Side-chain swaps in a minibinder against a pentapeptide repeat protein

The target was the pentapeptide repeat-containing protein from Corynebacterium mastitidis.

Target sequence: MKNIGDLPSLENARIANMTFSGKDLPELIAYYSEFRNVTFERCNLVGAGFIEAEFTNVSFLFCDLRKAAFHASNSNECDFRGSDLRGAYLGGQKEDYLHQEGVFLDETTRFDYDPSENSVRAFFPPRRTQQ

Starting binder sequence: MRMTKKERTEFLKALHKAVLKYEREHGFDPEDTEKYILVDAIMVAIAQRDVKRASELLKELQE

Here is the predicted structure of the unmutated complex.
């Protein structure tokens, strides 16, 4: 089933210098896509797939990203302030997201497995308490 | 035998689709411990580039 929104499939797409506001994009397919200077704000991105995506100066502000998949991406370099990440599969480690204001995470949120330090994805104390 | 980078990506895509299908059929339940254990095991197998184990575990999720 295709997205209800007007965006085409973004698989292997290169998207730059755009802002998507209030878009309804559940289960958006964006595998292998490259995003540069892009902002998603107040978008429904539930279940969206950003596997192998590359992000440069990208923000997901106040988005619904529940169950979104960012496997093998550099999503830990993105701004997620105000977004709901429950059930999401994120690049990097939990620590990379704890300093962002208004981000909603819980025990259903998953992160990358780090084969170099198997215990690294285990909990570490927060560096900051200002959230 | 040994998972290539391309095969790893295909497994990750398949995992994403399988989880979404599973949750459509069974509902989203944060306390579904068995599902989360299986998903985590699949992610570990993919990270370890173990084609056989990743394939077997993914089939279990799809059932």
């Amino acid at each position: 089933m295709k997205n209800i929104g007007d965006l085409p499939s973004l698989e292997n797409a290169r998207i730059a210098n755009m802002t998507f506001s209030g878009k309804d994009l559940p289960e958006l397919i964006a595998y292998y896509s490259e995003f540069r200077n892009v902002t998603f704000e107040r978008c429904n991105l539930v279940g969206a797939g950003f596997i192998e995506a590359e992000f440069t100066n990208v923000s997901f502000l106040f988005c619904d990203l529940r169950k979104a998949a960012f496997h093998a991406s550099n999503s830990n370099e993105c701004d997620f302030r105000g977004s709901d990440l429950r059930g999401a599969y994120l690049g990097g480690q939990k620590e990379d997201y704890l300093h962002q204001e208004g981000v909603f995470l819980d025990e259903t949120t998953r992160f990358d497995y780090d084969p170099s330090e198997n215990s690294v994805r285990a909990f570490f104390p927060p560096r900051r308490t200002q959230q | 035998m040994r998972m290539t980078k391309k095969e790893r990506t295909e497994f990750l895509k398949a995992l994403h689709k399988a989880v979404l299908k599973y949750e459509r059929e069974h509902g989203f339940d944060p306390e579904d411990t068995e599902k989360y254990i299986l998903v985590d095991a699949i992610m570990v197998a993919i990270a370890q580039r173990d084609v056989k184990r990743a394939s077997e575990l993914l089939k279990e999720l799809q059932e």

All structures and binding outcomes here are computer predictions, not measurements.

1. The first trial made V19F and P30S in the starting binder, and predicted affinity fell. Val19 in helix 1 had only grazed target Tyr89, while Pro30 in the loop had rested on target Thr108. The variant could not be placed reliably, so the effects of a bulkier side chain and a more flexible loop remained unresolved.

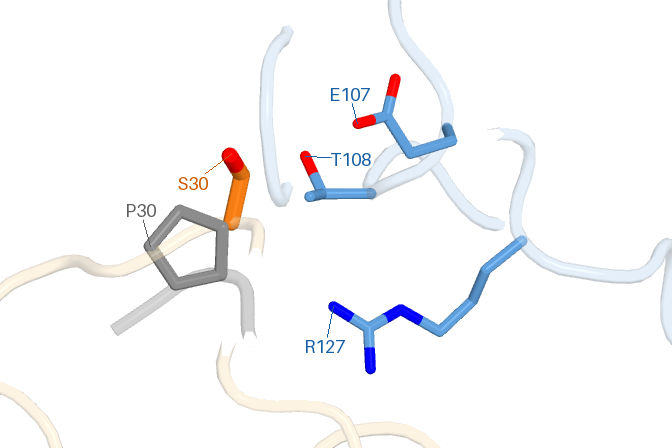
P30S is shown near target Glu107, Thr108 and Arg127, with the old side chain gray, the new one orange and target residues blue. Each close-up shows one of several predicted models, with close polar atoms joined by dashes; the discussion ignores those that don't recur across predictions.

2. With D40E and M43Y in helix 2, predicted affinity dropped. Asp40 had formed a salt bridge with target Arg110, and Met43 had lain against target His71 and Tyr89. A longer acid or a rigid ring may have fitted poorly, but the modelled complex was too uncertain to tell.

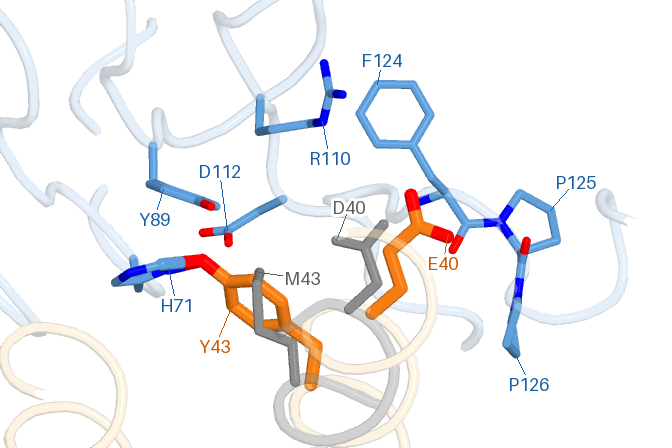
M43Y and D40E are shown with target His71, Tyr89 and Arg110.

3. L20M and P30A left predicted affinity essentially unchanged. Leu20 in helix 1 had touched target Glu27 and Gly47, whereas methionine kept only Glu27, and Ala30 scarcely reached target Thr108. New contacts elsewhere, including binder Met43 against target Val120, may have offset these losses. The starting binder remained the working design.

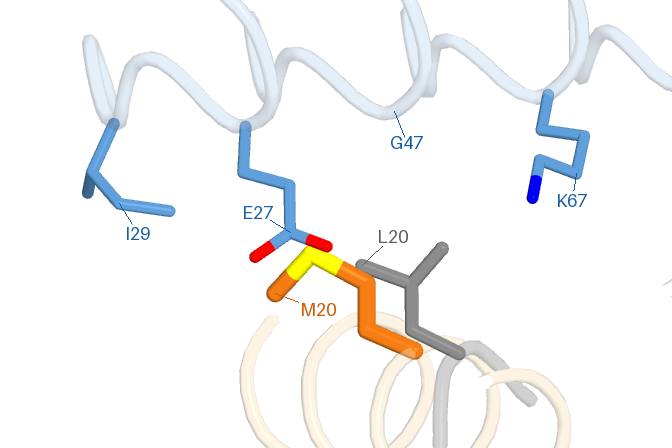
L20M is shown with target Glu27, Gly47 and Lys67.

4. Predicted affinity rose sharply with K17Q, M43Q and A47G, which became part of the working design. Lys17 had barely reached target Tyr31, but Gln17 hydrogen-bonded to it. Gln43 traded methionine's contact with target Tyr89 for one with Val120, and added a hydrogen bond to target His71. Gly47 gave up most of alanine's contact with target Tyr113, while binder Val44 reached target Ser119 and binder Gln48 bonded to target Asn118. Amides plausibly suited these polar rings, and glycine may have let helix 2 settle closer, though no swap was tested alone.

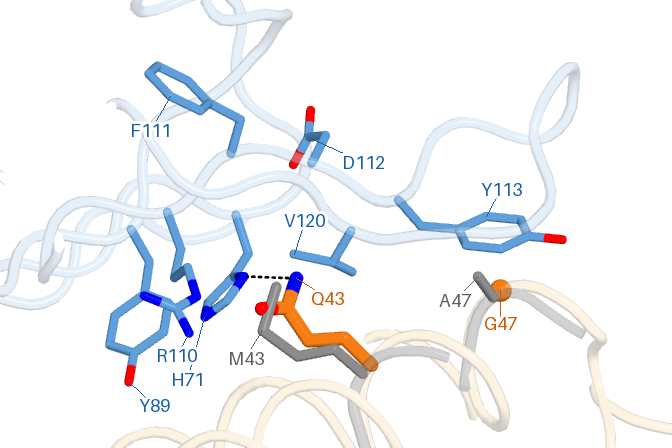
M43Q and A47G are shown with target His71, Tyr89, Tyr113 and Val120.

5. V39I, G47Y and Q48T, all in helix 2, lowered predicted affinity. Ile39 met target Tyr89 as valine had, and Tyr47 gained packing on target Tyr113. However, the shorter Thr48 lost the hydrogen bond to target Asn118, and binder Gln43 no longer lay against target His71. The added ring apparently did not make up for these losses.

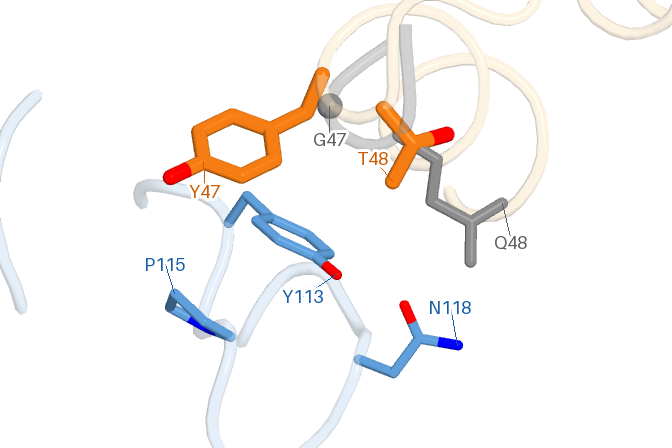
G47Y and Q48T are shown with target Tyr113, Pro115 and Asn118.

6. A large fall in predicted affinity followed K5R and L12D in helix 1. Arg5 formed a salt bridge with target Glu52, which lysine had only brushed. Asp12 kept leucine's neighbours, target Ile51 and His71, but put a charge against a partly hydrophobic surface. The cost of stripping water from that carboxylate may have outweighed the new ion pair.

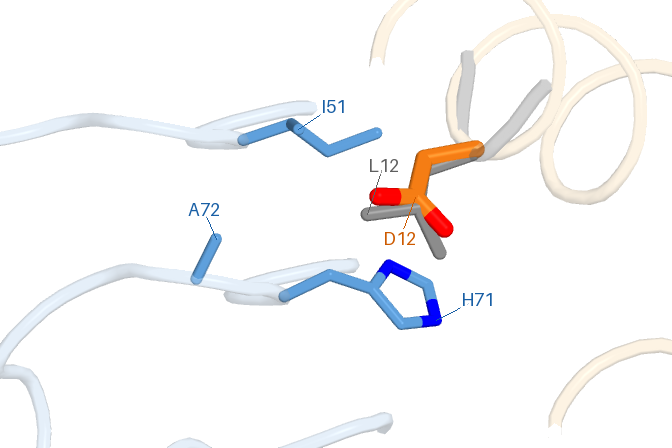
L12D is shown with target Ile51, His71 and Ala72.

7. The next trial combined K13E, L20I and P30L, and predicted affinity fell steeply. Lys13 in helix 1 had paired with target Glu11 and lain along Tyr31 and Ile51, while Leu20 and Pro30 held their original contacts. No dependable binding arrangement emerged. Glu13 could have been repelled by target Glu11, although the other swaps may also have contributed.

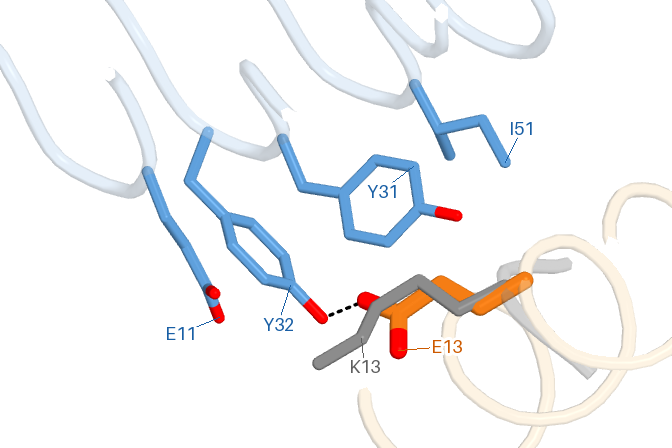
K13E is shown with target Glu11, Tyr31, Tyr32 and Ile51.

8. K13Y, E23W and V44L reduced predicted affinity greatly. They removed the charges that had paired binder Lys13 with target Glu11 and binder Glu23 with target Lys67. They also enlarged Val44, which had sat against target Tyr113 and Ser119. Crowding was possible, but the variant's position on the target was unresolved.

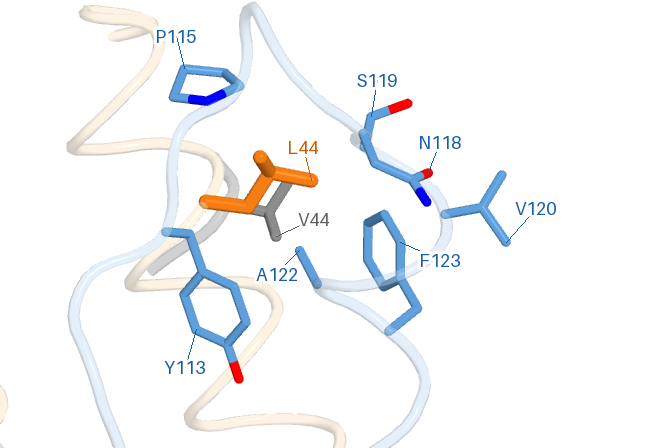
V44L is shown with target Tyr113, Asn118, Ser119 and Val120.

9. After L20V and R24Y, predicted affinity was far lower. Both helix 1 residues had engaged target Glu27, Leu20 by packing and Arg24 through a salt bridge. Valine is shorter and less favorable in a helix, and tyrosine cannot supply the charge. Either might have mattered, but there was no trustworthy complex to inspect.

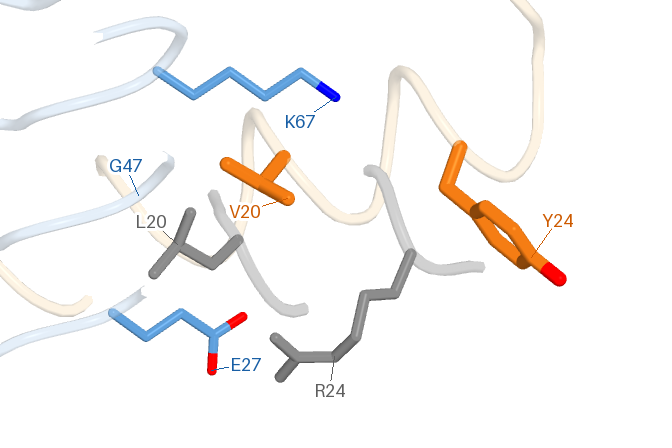
L20V and R24Y are shown with target Glu27, Gly47 and Lys67.

10. K13I and E31N raised predicted affinity and were carried into the working design. Ile13 gave up lysine's salt bridge with target Glu11 but still covered Tyr31 and Ile51, a patch that plausibly suited a compact hydrophobic group. Binder His16 gained packing on target Gly47, while binder Leu12 and Leu20 lost target Ile51 and Gly47, respectively. Loop position 31 made no lasting target contact before or after, though an indirect contribution could not be excluded.

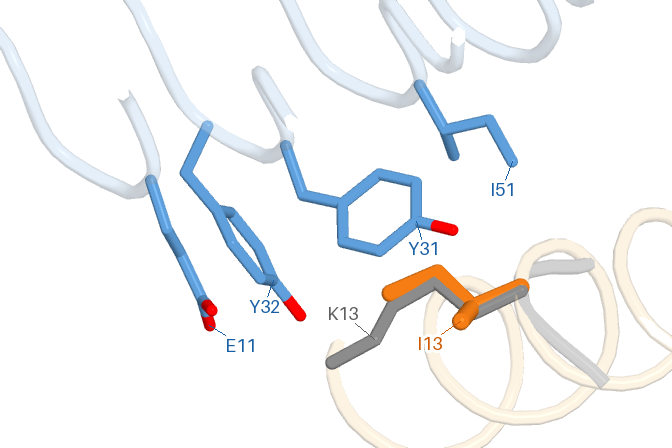
K13I is shown with target Glu11, Tyr31, Tyr32 and Ile51.

11. Predicted affinity declined with K6E and Y36M. Position 6 in helix 1 stayed clear of the target. Tyr36 in helix 2 had lain against target Thr108 and Arg110, whereas methionine only skimmed Tyr89 and Arg110. Binder Phe28 and Pro30 also lost target Gly87 and Thr108, respectively, suggesting that the flat ring had helped seat this region.

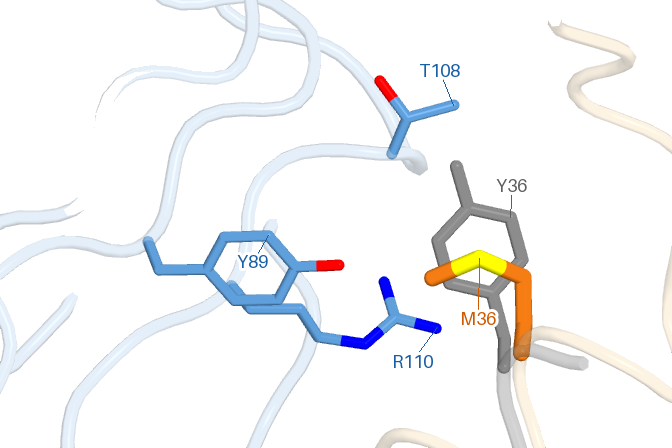
Y36M is shown with target Tyr89, Thr108 and Arg110.

12. T9K, L12P and F28Y brought a steep fall in predicted affinity. Lys9 still met target Tyr32 and Glu52 but lost threonine's hydrogen bond to Glu52. Pro12 kept contact with target His71, yet proline lacks a backbone NH and probably strained helix 1. In the loop, Phe28 had touched target Lys67, Gly87 and Thr108, and tyrosine retained only Lys67.

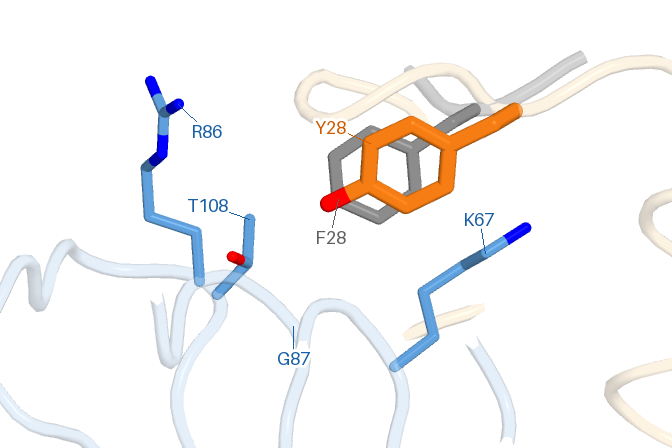
F28Y is shown with target Lys67, Arg86, Gly87 and Thr108.

13. With L20D and P30V, predicted affinity dropped markedly. Val30 preserved proline's contact with target Thr108, but Asp20 placed a negative charge beside target Glu27, where leucine had packed. Repulsion may have shifted helix 1, consistent with the loss of binder Gln17's hydrogen bond to target Tyr31.

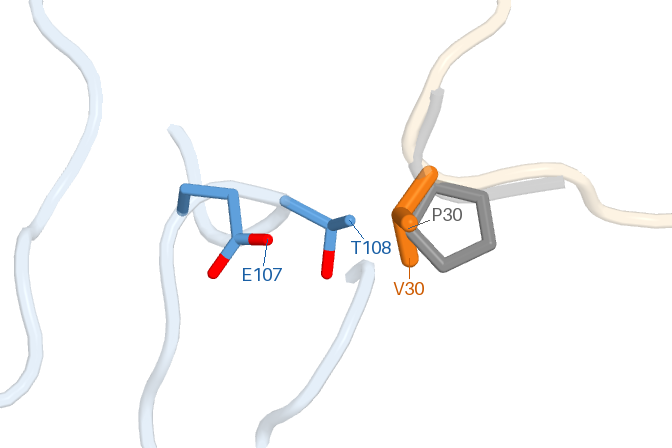
P30V is shown with target Glu107 and Thr108.

14. F28T, E34W and I37V cut predicted affinity heavily. The small Thr28 hardly reached target Lys67 and lost the ring's contacts with Gly87 and Thr108. Positions 34 and 37 in helix 2 had no persistent target contact in either form. Lost loop packing was the most direct explanation, although effects on the binder's own fold were possible.

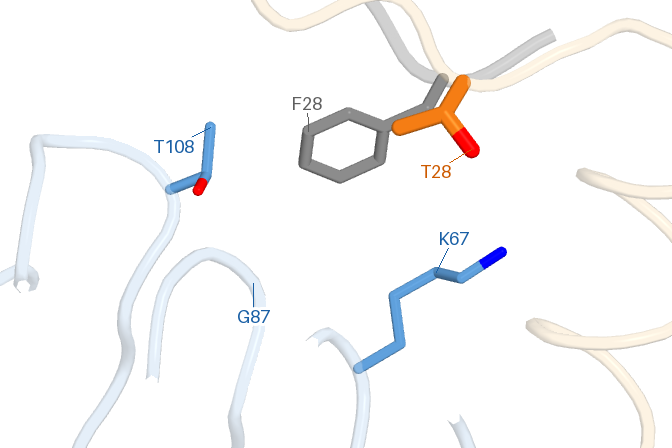
F28T is shown with target Lys67, Gly87 and Thr108.

15. Predicted affinity fell a long way with T33V, Y36H and V44Y in helix 2. Val33 came faintly into contact with target Arg127 and Arg128. His36 kept tyrosine's packing partners and added hydrogen bonding to target Arg110, while Tyr44 kept target Tyr113 but lost Ser119. The binder's loop also lost contact with target Gly87 and Thr108. These mixed changes did not readily explain so large a fall.

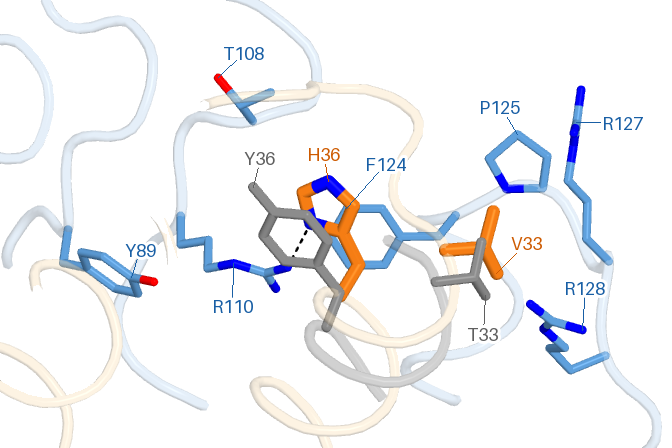
Y36H and T33V are shown with target Thr108, Arg110, Arg127 and Arg128.

16. R24F, Y36S and V39L also lowered predicted affinity substantially. Phe24 lost arginine's salt bridge with target Glu27 and found no replacement. Ser36 made a backbone hydrogen bond with target Arg110 but lacked the ring's packing, and Leu39 met Arg110 where valine had met Tyr89. Binder Asp40 stopped packing on target Arg110 and Val120. Both the lost charge pair and the rearranged packing probably counted.

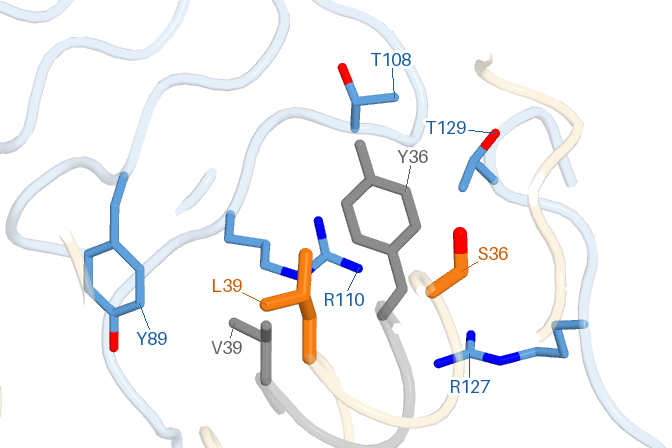
Y36S and V39L are shown with target Tyr89, Thr108 and Arg110.

17. Three tyrosine swaps, I13Y, Q17Y and V44Y, gave much lower predicted affinity. Ile13 and Gln17 had both engaged target Tyr31, and Val44 had fitted against target Tyr113 and Ser119. Large rings one helical turn apart may have crowded Tyr31, but the variant's docking was too doubtful to confirm this.

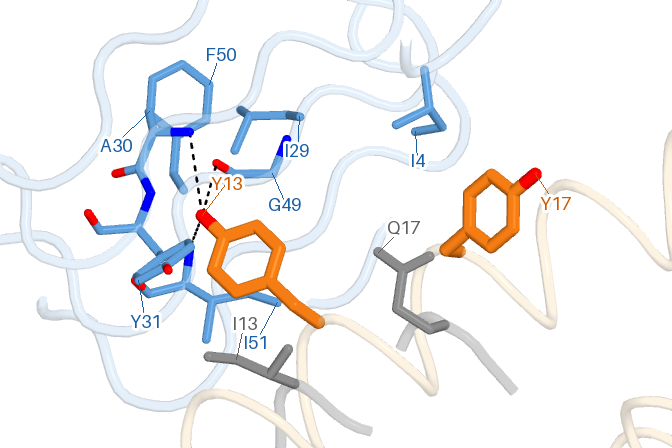
I13Y and Q17Y are shown with target Tyr31, Gly49 and Ile51.

18. Predicted affinity sank far below that of the working design with L12Q, L20E and D40E. The leucines had rested on target His71 and Glu27, respectively, and Asp40 had paired with target Arg110 while touching Val120. No clear bound arrangement was found. Glu20 may have been repelled by target Glu27, as proposed for aspartate in trial 13.

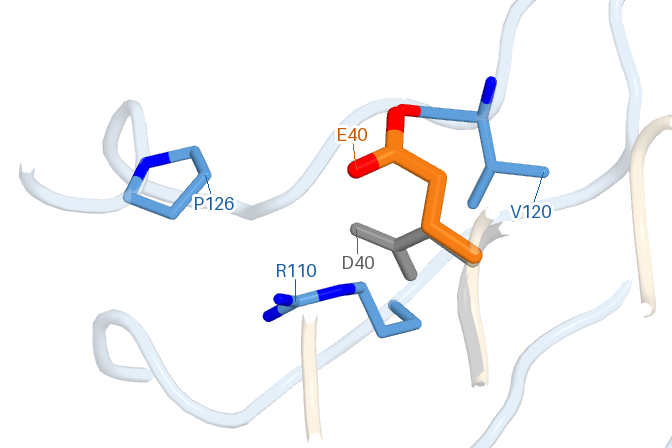
D40E is shown with target Arg110, Val120 and Pro126, with the variant laid onto the earlier design's pose.

19. H16N, Y36F and V44A produced a large drop in predicted affinity. In helix 1, Asn16 kept target Ile51 and Ala69 but lost histidine's packing on Gly47 and its hydrogen bond to that residue's backbone. Phe36 retained tyrosine's contacts, while Ala44 held target Tyr113 but lost Ser119. Binder Phe28 also parted from target Lys67. The smaller side chains may have loosened both helices' hold.

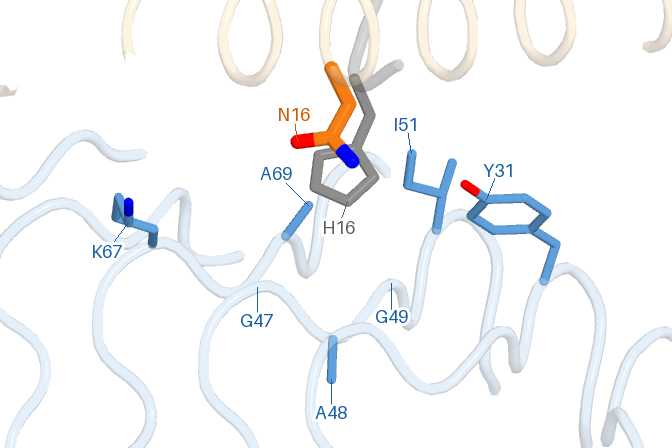
H16N is shown with target Gly47, Ile51 and Ala69.

The best design came from trial 10 and carried K13I, K17Q, E31N, M43Q and A47G. Its predicted affinity was far above that of the starting binder, and its interface was modelled with confidence.

Final binder sequence: MRMTKKERTEFLIALHQAVLKYEREHGFDPNDTEKYILVDAIQVAIGQRDVKRASELLKELQE

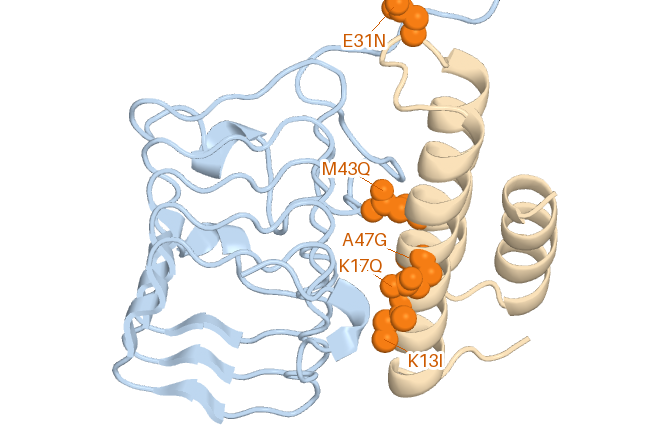
The whole final complex is shown with the target pale blue, the binder pale orange and side chains that differ from the start as orange spheres.

Because swaps always came in groups, the preferences at individual positions remained inferences. Along helix 1, the predictions favored hydrophobic Leu12 and Ile13 against target His71, Tyr31 and Ile51. They also favored hydrogen-bonding side chains: Thr9 for target Glu52, His16 for the target Gly47 backbone and Gln17 for target Tyr31. Binder position 20 suited an uncharged leucine or methionine. Binder Lys5, Glu23 and Arg24 supplied opposite charges for target Glu52, Lys67 and Glu27, respectively.

In the loop and helix 2, the predictions favored the rings of Phe28 and Tyr36 around target Lys67, Thr108 and Arg110, and the short acid Asp40 for Arg110. Compact valines at 39 and 44 met target Tyr89 and Tyr113, while glutamines at 43 and 48 met target His71 and Asn118, with glycine at 47. Predicted affinity was lower in designs with an acid at binder position 12, 13 or 20, proline within helix 1, tyrosine at 13, 44 or 47, or a replacement for His16, Arg24, Phe28 or Tyr36. Extra contacts alone did not ensure a predicted gain.